Minibinder design against ferrous iron transport protein A

The target is ferrous iron transport protein A.

Target sequence: MMMQFLVQVRDKNRLEFLKQYGYIVHIAKLTGLVVLEADEKIECQLKNHPDVINIRMADTFQIAR

Starting binder sequence: QNELDALAATIAAIIQVIQGGKTYTYLIDIYGRVIDSDDNVYSYSQALKIIIKKLKVKDPKLFKRSWRRFLRRFKRLIKRLQ

Folding the sequences together gives this model.
Amino acid sequence: MMMQFLVQVRDKNRLEFLKQYGYIVHIAKLTGLVVLEADEKIECQLKNHPDVINIRMADTFQIAR
Amino acid sequence: QNELDALAATIAAIIQVIQGGKTYTYLIDIYGRVIDSDDNVYSYSQALKIIIKKLKVKDPKLFKRSWRRFLRRFKRLIKRLQ
Repeated sequence: MMMQFLVQVRDKNRLEFLKQYGYIVHIAKLTGLVVLEADEKIECQLKNHPDVINIRMADTFQIAR
Repeated sequence: QNELDALAATIAAIIQVIQGGKTYTYLIDIYGRVIDSDDNVYSYSQALKIIIKKLKVKDPKLFKRSWRRFLRRFKRLIKRLQ
């Protein structure tokens, strides 16, 4: 099941490793917060990743015309 | 830096504005502050005005209605987290 995750990375300049876990939707460069679309199982894998400070699931609200 | 770390910790949801076949991503925190792609922080009322202007929203009245609906749903989410 694909979900949206908020991923806080240790190094804002080293985001490439996230691509092997999912799709990078958005990057907040100053905070180092990344919106990653990935399978729900990815949360457990990234929680223990040395370059990940924090990962959590987040609800997404869509606003269309 | 401590402000940026605190901001990252308080983000509660993702906002996706779909306009002209494109998706624009914003973040919103538990206090209702909206963060744009350039890490500018706005109140949710300021964000509405900024988004309408920046994205050149064709029907501002319809967008405003959708924005209010989003805020009602978001406020319900925040109440559940408390």

Every structure and every effect on binding described here is a computational prediction, not a measurement.

Step 1 is F74→L, and the design ranks far lower than the starting binder. F74, in the binder's third helix, rests against target F61, whereas leucine keeps no steady contact with the target. The smaller side chain probably cannot replace the pairing of aromatic rings.

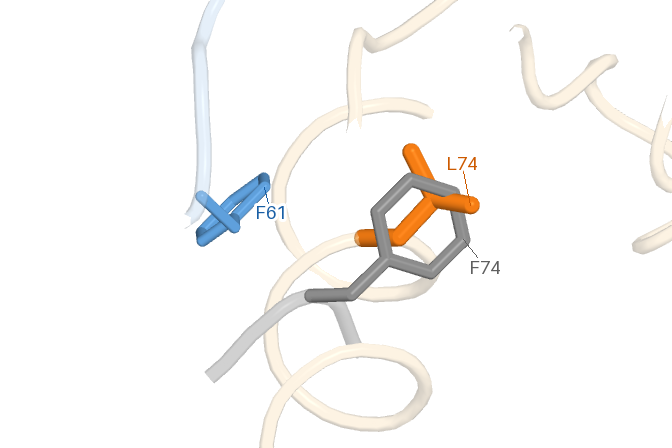
Binder F74→L beside target F61, with the old side chain gray, the new one orange and target residues blue. Each close-up shows one of several predicted models, with close polar atoms joined by dashes; some don't hold up in repeat predictions, and the text doesn't count them.

Step 2 tries F74→M, and predicted affinity falls. Methionine is long, flexible and hydrophobic, yet it also loses hold of target F61. Hydrophobic character alone seems insufficient here.

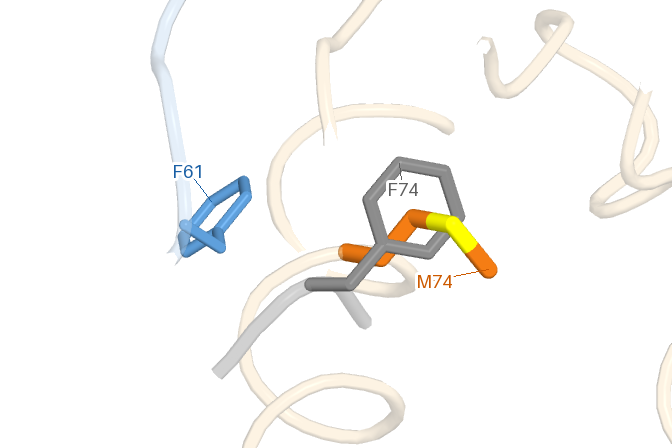
Binder F74→M beside target F61.

In step 3, I14→S is predicted to be very damaging. I14, on the binder's first strand, fits against target L6, V35, A58 and T60. Serine keeps the backbone hydrogen bonds to target D59 and F61 and adds a hydrogen bond to T60, but gives up that side-chain packing. The polar contact appears to be a poor trade for covering a largely hydrophobic patch.

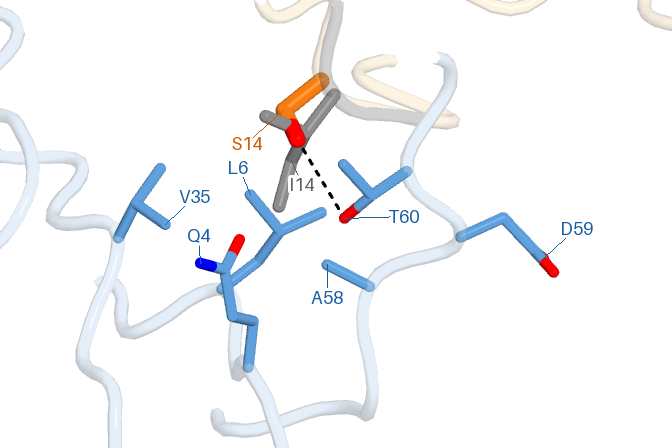
Binder I14→S among target Q4, L6, V35, A58, D59 and T60.

Step 4, A12→S, scores far below the starting binder. Alanine, on the same strand, only grazes target A58 and D59, and serine does likewise while also brushing L6. The contacts do not explain so large a drop.

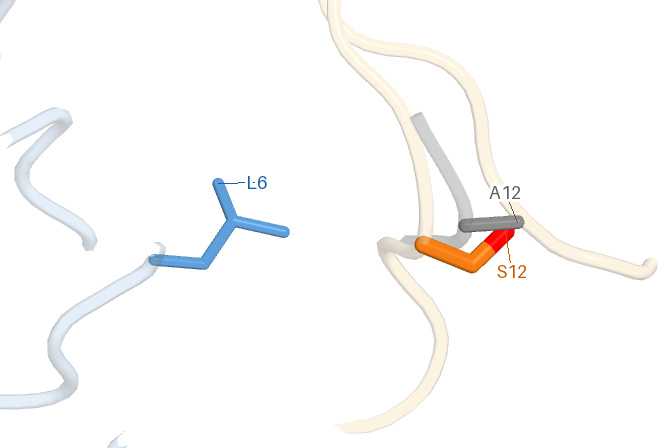
Binder A12→S near target L6.

With I11→E in step 5, the design is much less likely to bind, by the model. I11, in the loop before the first strand, lies against target L6 and L33 and makes a backbone hydrogen bond to R56. With glutamate, the complex cannot be placed reliably, so its contacts are unknown. A charge probably suits these leucines badly.

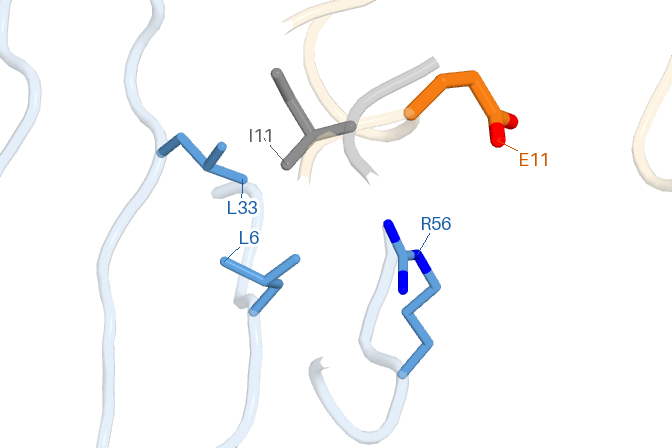
Binder I11→E with target L6, L33 and R56.

Step 6 makes L62→W, and predicted affinity rises. Leucine, in the third helix, reaches only target R65, while tryptophan spreads across I63, A64 and R65. Binder D59 also comes against R65 and forms a salt bridge with it. The broad ring likely helps by covering more of the end of the target chain. This design becomes the current lead, and the steps that follow carry W62.

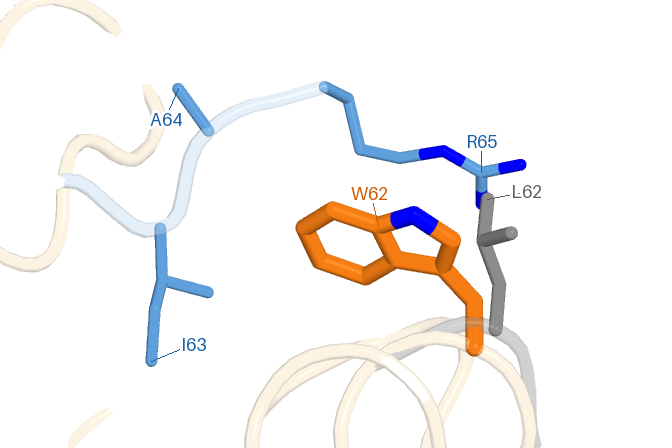
Binder L62→W beside target I63, A64 and R65.

Step 7, D59→N in a binder loop, is predicted to be tolerated, ranking about level with the current lead. The neutral amide loses the salt bridge and only skims target R65. That charge pair therefore seems to add little, which points to the tryptophan's own packing as the source of the previous gain. The lead keeps D59.

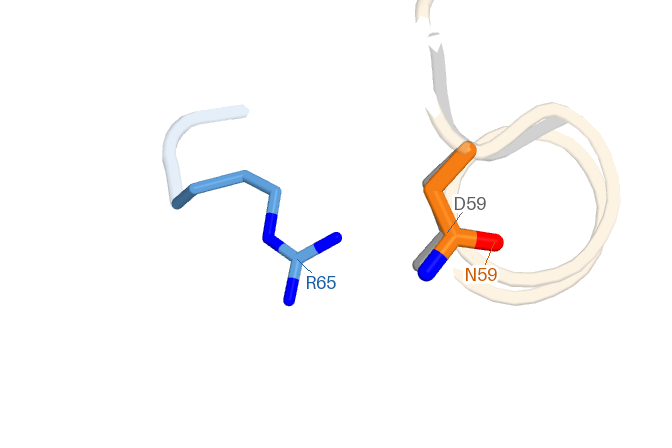
Binder D59→N near target R65.

In step 8, L4→S ranks lower than the current lead. Leucine, in the first helix, leans on the target loop at L30 and T31. Serine swaps this for a hydrogen bond to the L30 backbone, which apparently does not repay the lost nonpolar contact.

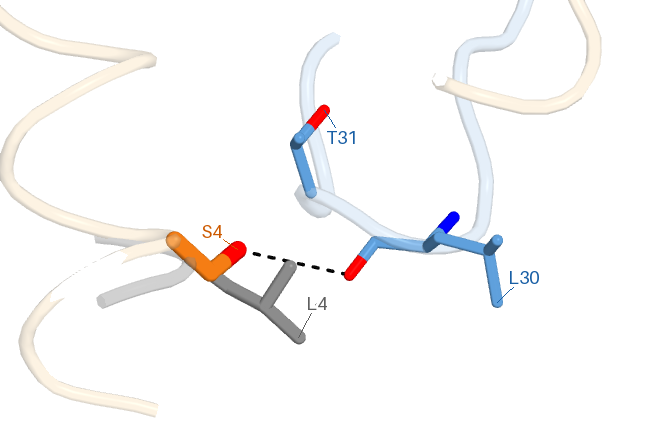
Binder L4→S beside target L30 and T31.

Step 9 is I14→N, and predicted affinity falls steeply. Asparagine keeps the backbone pairing, still meets target V35 and T60, and hydrogen-bonds to T60, but it loses L6 and A58. Neighboring binder residues A13 and I15 gain contacts without rescuing the design. As with serine, a polar group seems ill suited to this patch.

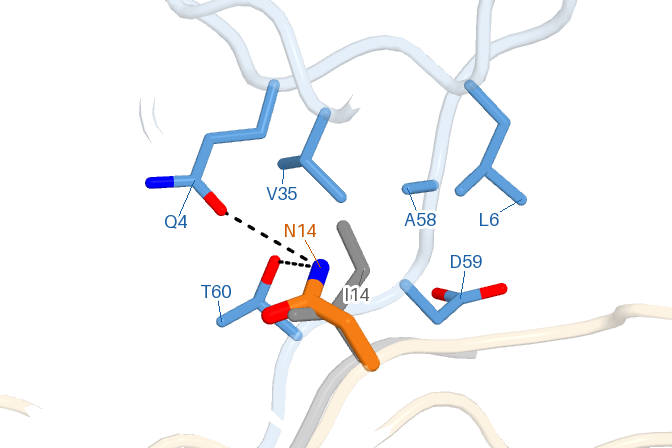
Binder I14→N among target Q4, L6, V35, A58, D59 and T60.

A13→H, in step 10, scores far below the current lead. Alanine, on the first strand, sits against target F61, whereas histidine lies against target D59 instead. Elsewhere, binder A8 loses target L33 and binder D39 loses its hydrogen bonds to T31. The ring may be too bulky for this spot, shifting the binder on the target.

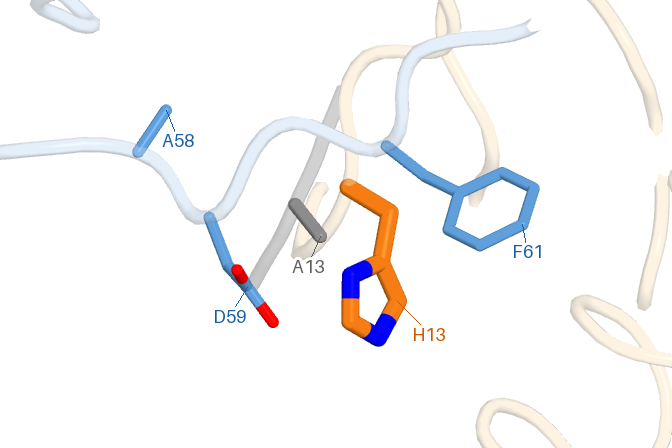
Binder A13→H with target A58, D59 and F61.

Step 11 brings W67→Q, which is predicted to be strongly damaging. Tryptophan, in the third helix, touches target I63, while glutamine has no lasting target contact. Binder A13 also loses F61, and D39 loses its hydrogen bonds to T31. New polar links, from W62 to the target A64 backbone and from R80 to target D59, do not compensate. Such scattered changes suggest that the large ring helps hold the binder in position.

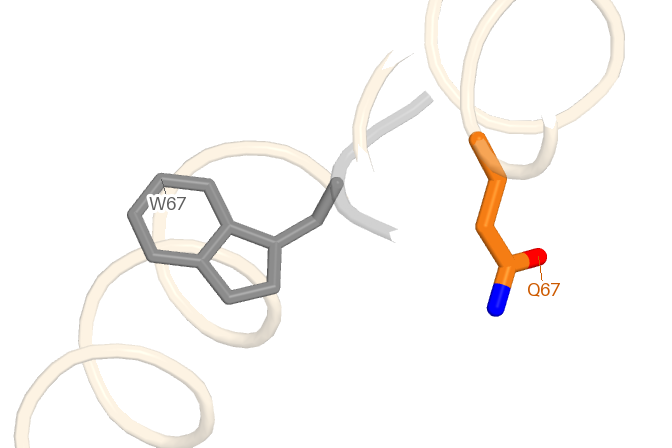
Binder W67→Q, with the old binder laid onto the new pose and no target residue near enough to be drawn.

Step 12, I18→L, leaves predicted affinity about unchanged. Both residues, on the first strand, make backbone hydrogen bonds with target I63 and lie against A64, and leucine also reaches Q62. The backbone pairing probably matters more here than side-chain branching. The lead keeps I18.

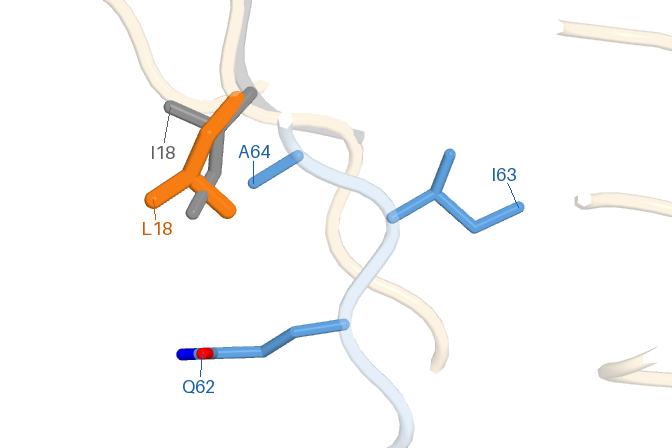
Binder I18→L beside target Q62, I63 and A64.

In step 13, D39→G ranks far lower than the current lead. Aspartate, on the fourth strand, nestles against target A28, L30 and T31, hydrogen-bonding to the backbone of L30 and T31 and to the T31 side chain. Glycine retains only a faint touch on L30, and binder L4 loses T31 too. A carboxylate suits a loop's exposed backbone amides, and it likely anchors this side of the interface.

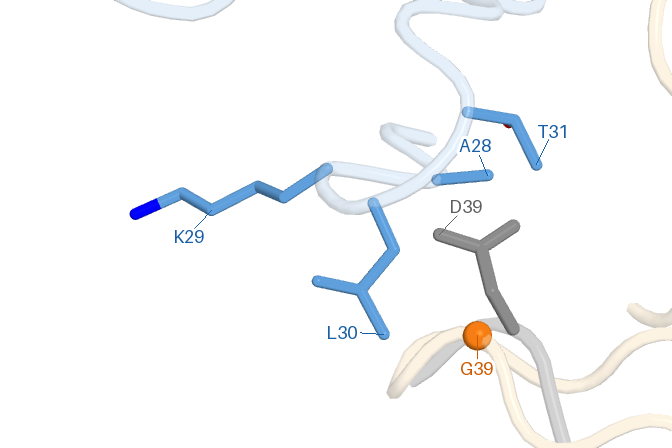
Binder D39→G with target A28, K29, L30 and T31.

Step 14 tests A8→R, and the design is less likely to bind, by the model. Alanine, in the first helix, contacts target Q8 and L33 and makes a backbone hydrogen bond to R56. Arginine keeps these and reaches T31, hydrogen-bonding to its backbone. However, binder L4 loses its contact with T31 and D39 loses its bond to the T31 side chain, so the long residue may displace better interactions.

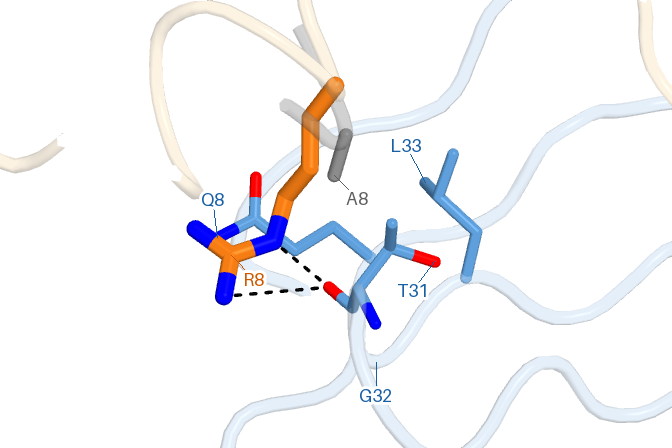
Binder A8→R with target Q8, T31, G32 and L33.

With I11→L in step 15, predicted affinity falls sharply. Leucine keeps target L33 and the backbone bond to R56 but no longer meets L6, and a new hydrogen bond from binder D5 to target Q8 does not make up the loss. Taken with the glutamate result, this suggests that the site needs isoleucine's shape as well as its hydrophobicity.

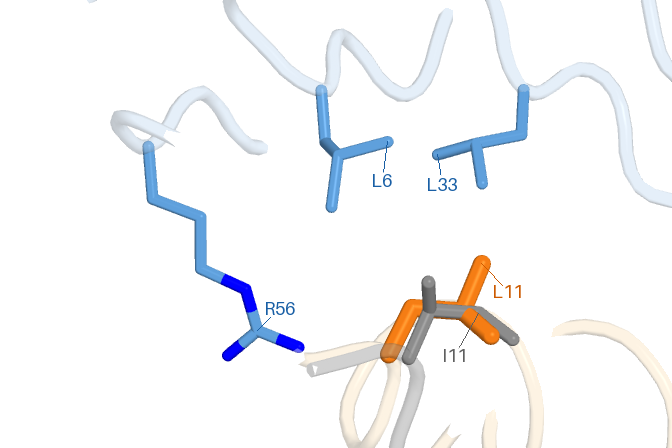
Binder I11→L with target L6, L33 and R56.

Step 16, I14→P, scores below the current lead. Proline still fits against target V35, A58 and T60 but loses L6. It has no backbone amide hydrogen, and the pairing with target D59 disappears. Binder L4 also leaves target L30 and T31. Proline's nonpolar ring may explain why it costs less than serine or asparagine, though none of them reaches L6.

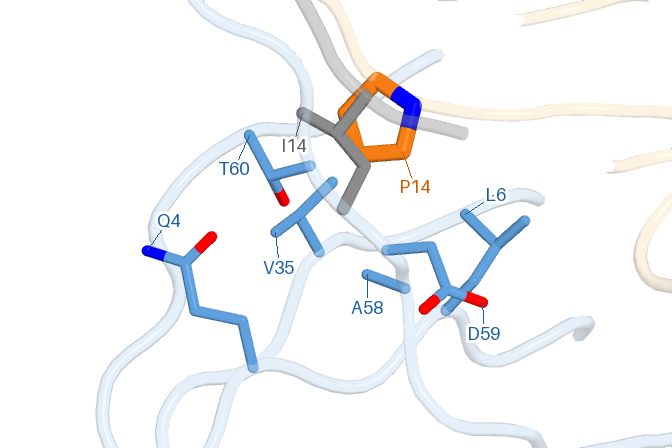
Binder I14→P among target Q4, L6, V35, A58, D59 and T60.

In step 17, F74→N is predicted to be damaging. Asparagine gives up target F61 and merely brushes target D59, while binder A13 loses F61 and W62 loses A64. Every replacement tried at this position forfeits F61, which suggests that the aromatic ring matters. The contacts do not explain why leucine takes the largest drop.

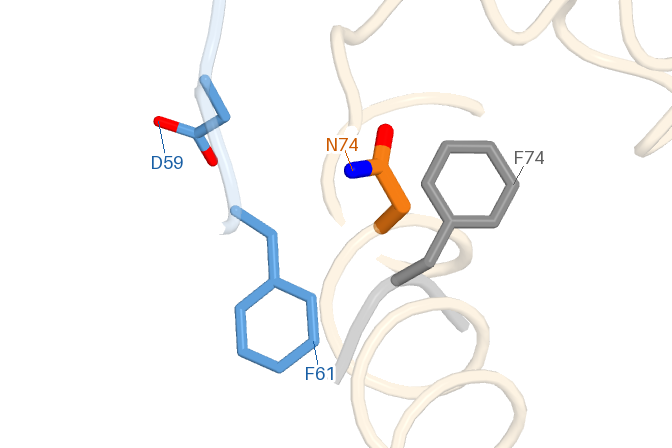
Binder F74→N near target D59 and F61.

Step 18 is A13→G, which ranks about the same as the current lead. Glycine loses the contact with target F61 and only grazes target D59, and binder A8 loses Q8. The methyl group thus seems dispensable, so histidine's penalty more likely comes from bulk than from the lost contact. The lead keeps A13.

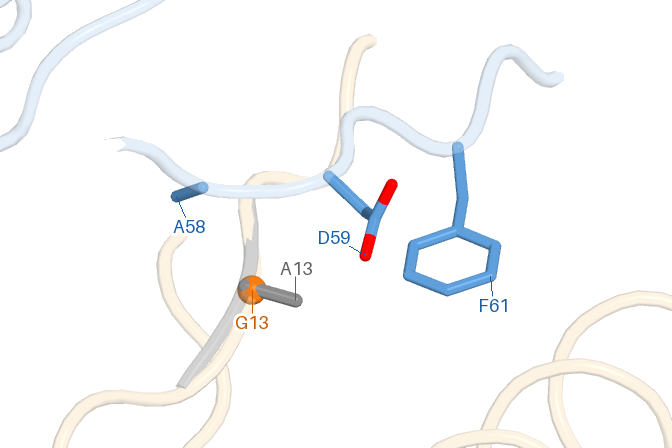
Binder A13→G with target A58, D59 and F61.

Step 19 makes I15→H, and the design ranks higher than the current lead. Isoleucine, on the first strand, only skims target F61 and I63, whereas histidine settles against both. Binder I18 extends the backbone pairing to target R65, D5 hydrogen-bonds to Q8, and A8 trades Q8 for T31. Binder D59 loses its close packing with R65 but keeps the salt bridge. The flat ring probably fills the space beside F61 and I63 better, and the substitution is kept.

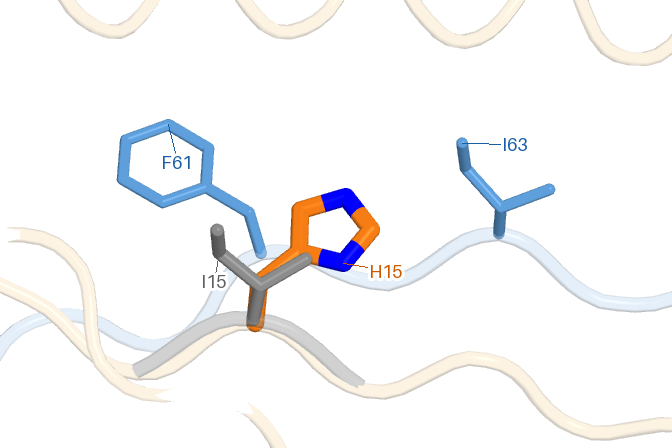
Binder I15→H beside target F61 and I63.

The best design overall carries I15→H + L62→W and ranks far higher than the starting binder, with a confidently predicted interface.

Final binder sequence: QNELDALAATIAAIHQVIQGGKTYTYLIDIYGRVIDSDDNVYSYSQALKIIIKKLKVKDPKWFKRSWRRFLRRFKRLIKRLQ

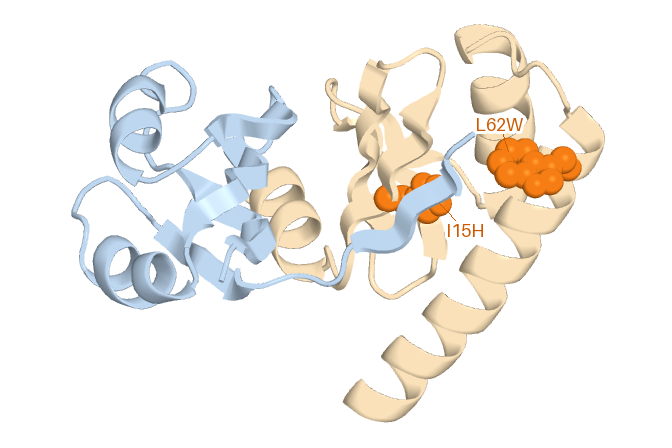
The final complex, with the target pale blue, the binder pale orange and the side chains that differ from the start as orange spheres.

The predictions favor a binder whose first strand pairs with the target backbone from D59 to R65, through binder positions 14, 16 and 18. Isoleucine is preferred at binder positions 11 and 14, where it covers target L6 together with L33 or V35. Rings are favored around the end of the target chain: binder F74 against target F61, H15 against F61 and I63, and W62 against I63 and R65. Binder W67 is also worth keeping, although it makes no steady target contact in the final model. At the target loop from K29 to T31, the models favor binder D39 for hydrogen bonding and L4 for nonpolar contact.

Binder positions 8 and 13 do best with small residues among those tried, and position 12 prefers alanine to serine. Glycine at 13, leucine at 18 and asparagine at 59 are each predicted to be tolerated. The changes to avoid, by these predictions, are trading hydrophobic packing for a polar contact, putting a charge or even leucine at 11, interrupting the paired strand with proline, removing the rings at 67 or 74, and stripping the side chain from D39.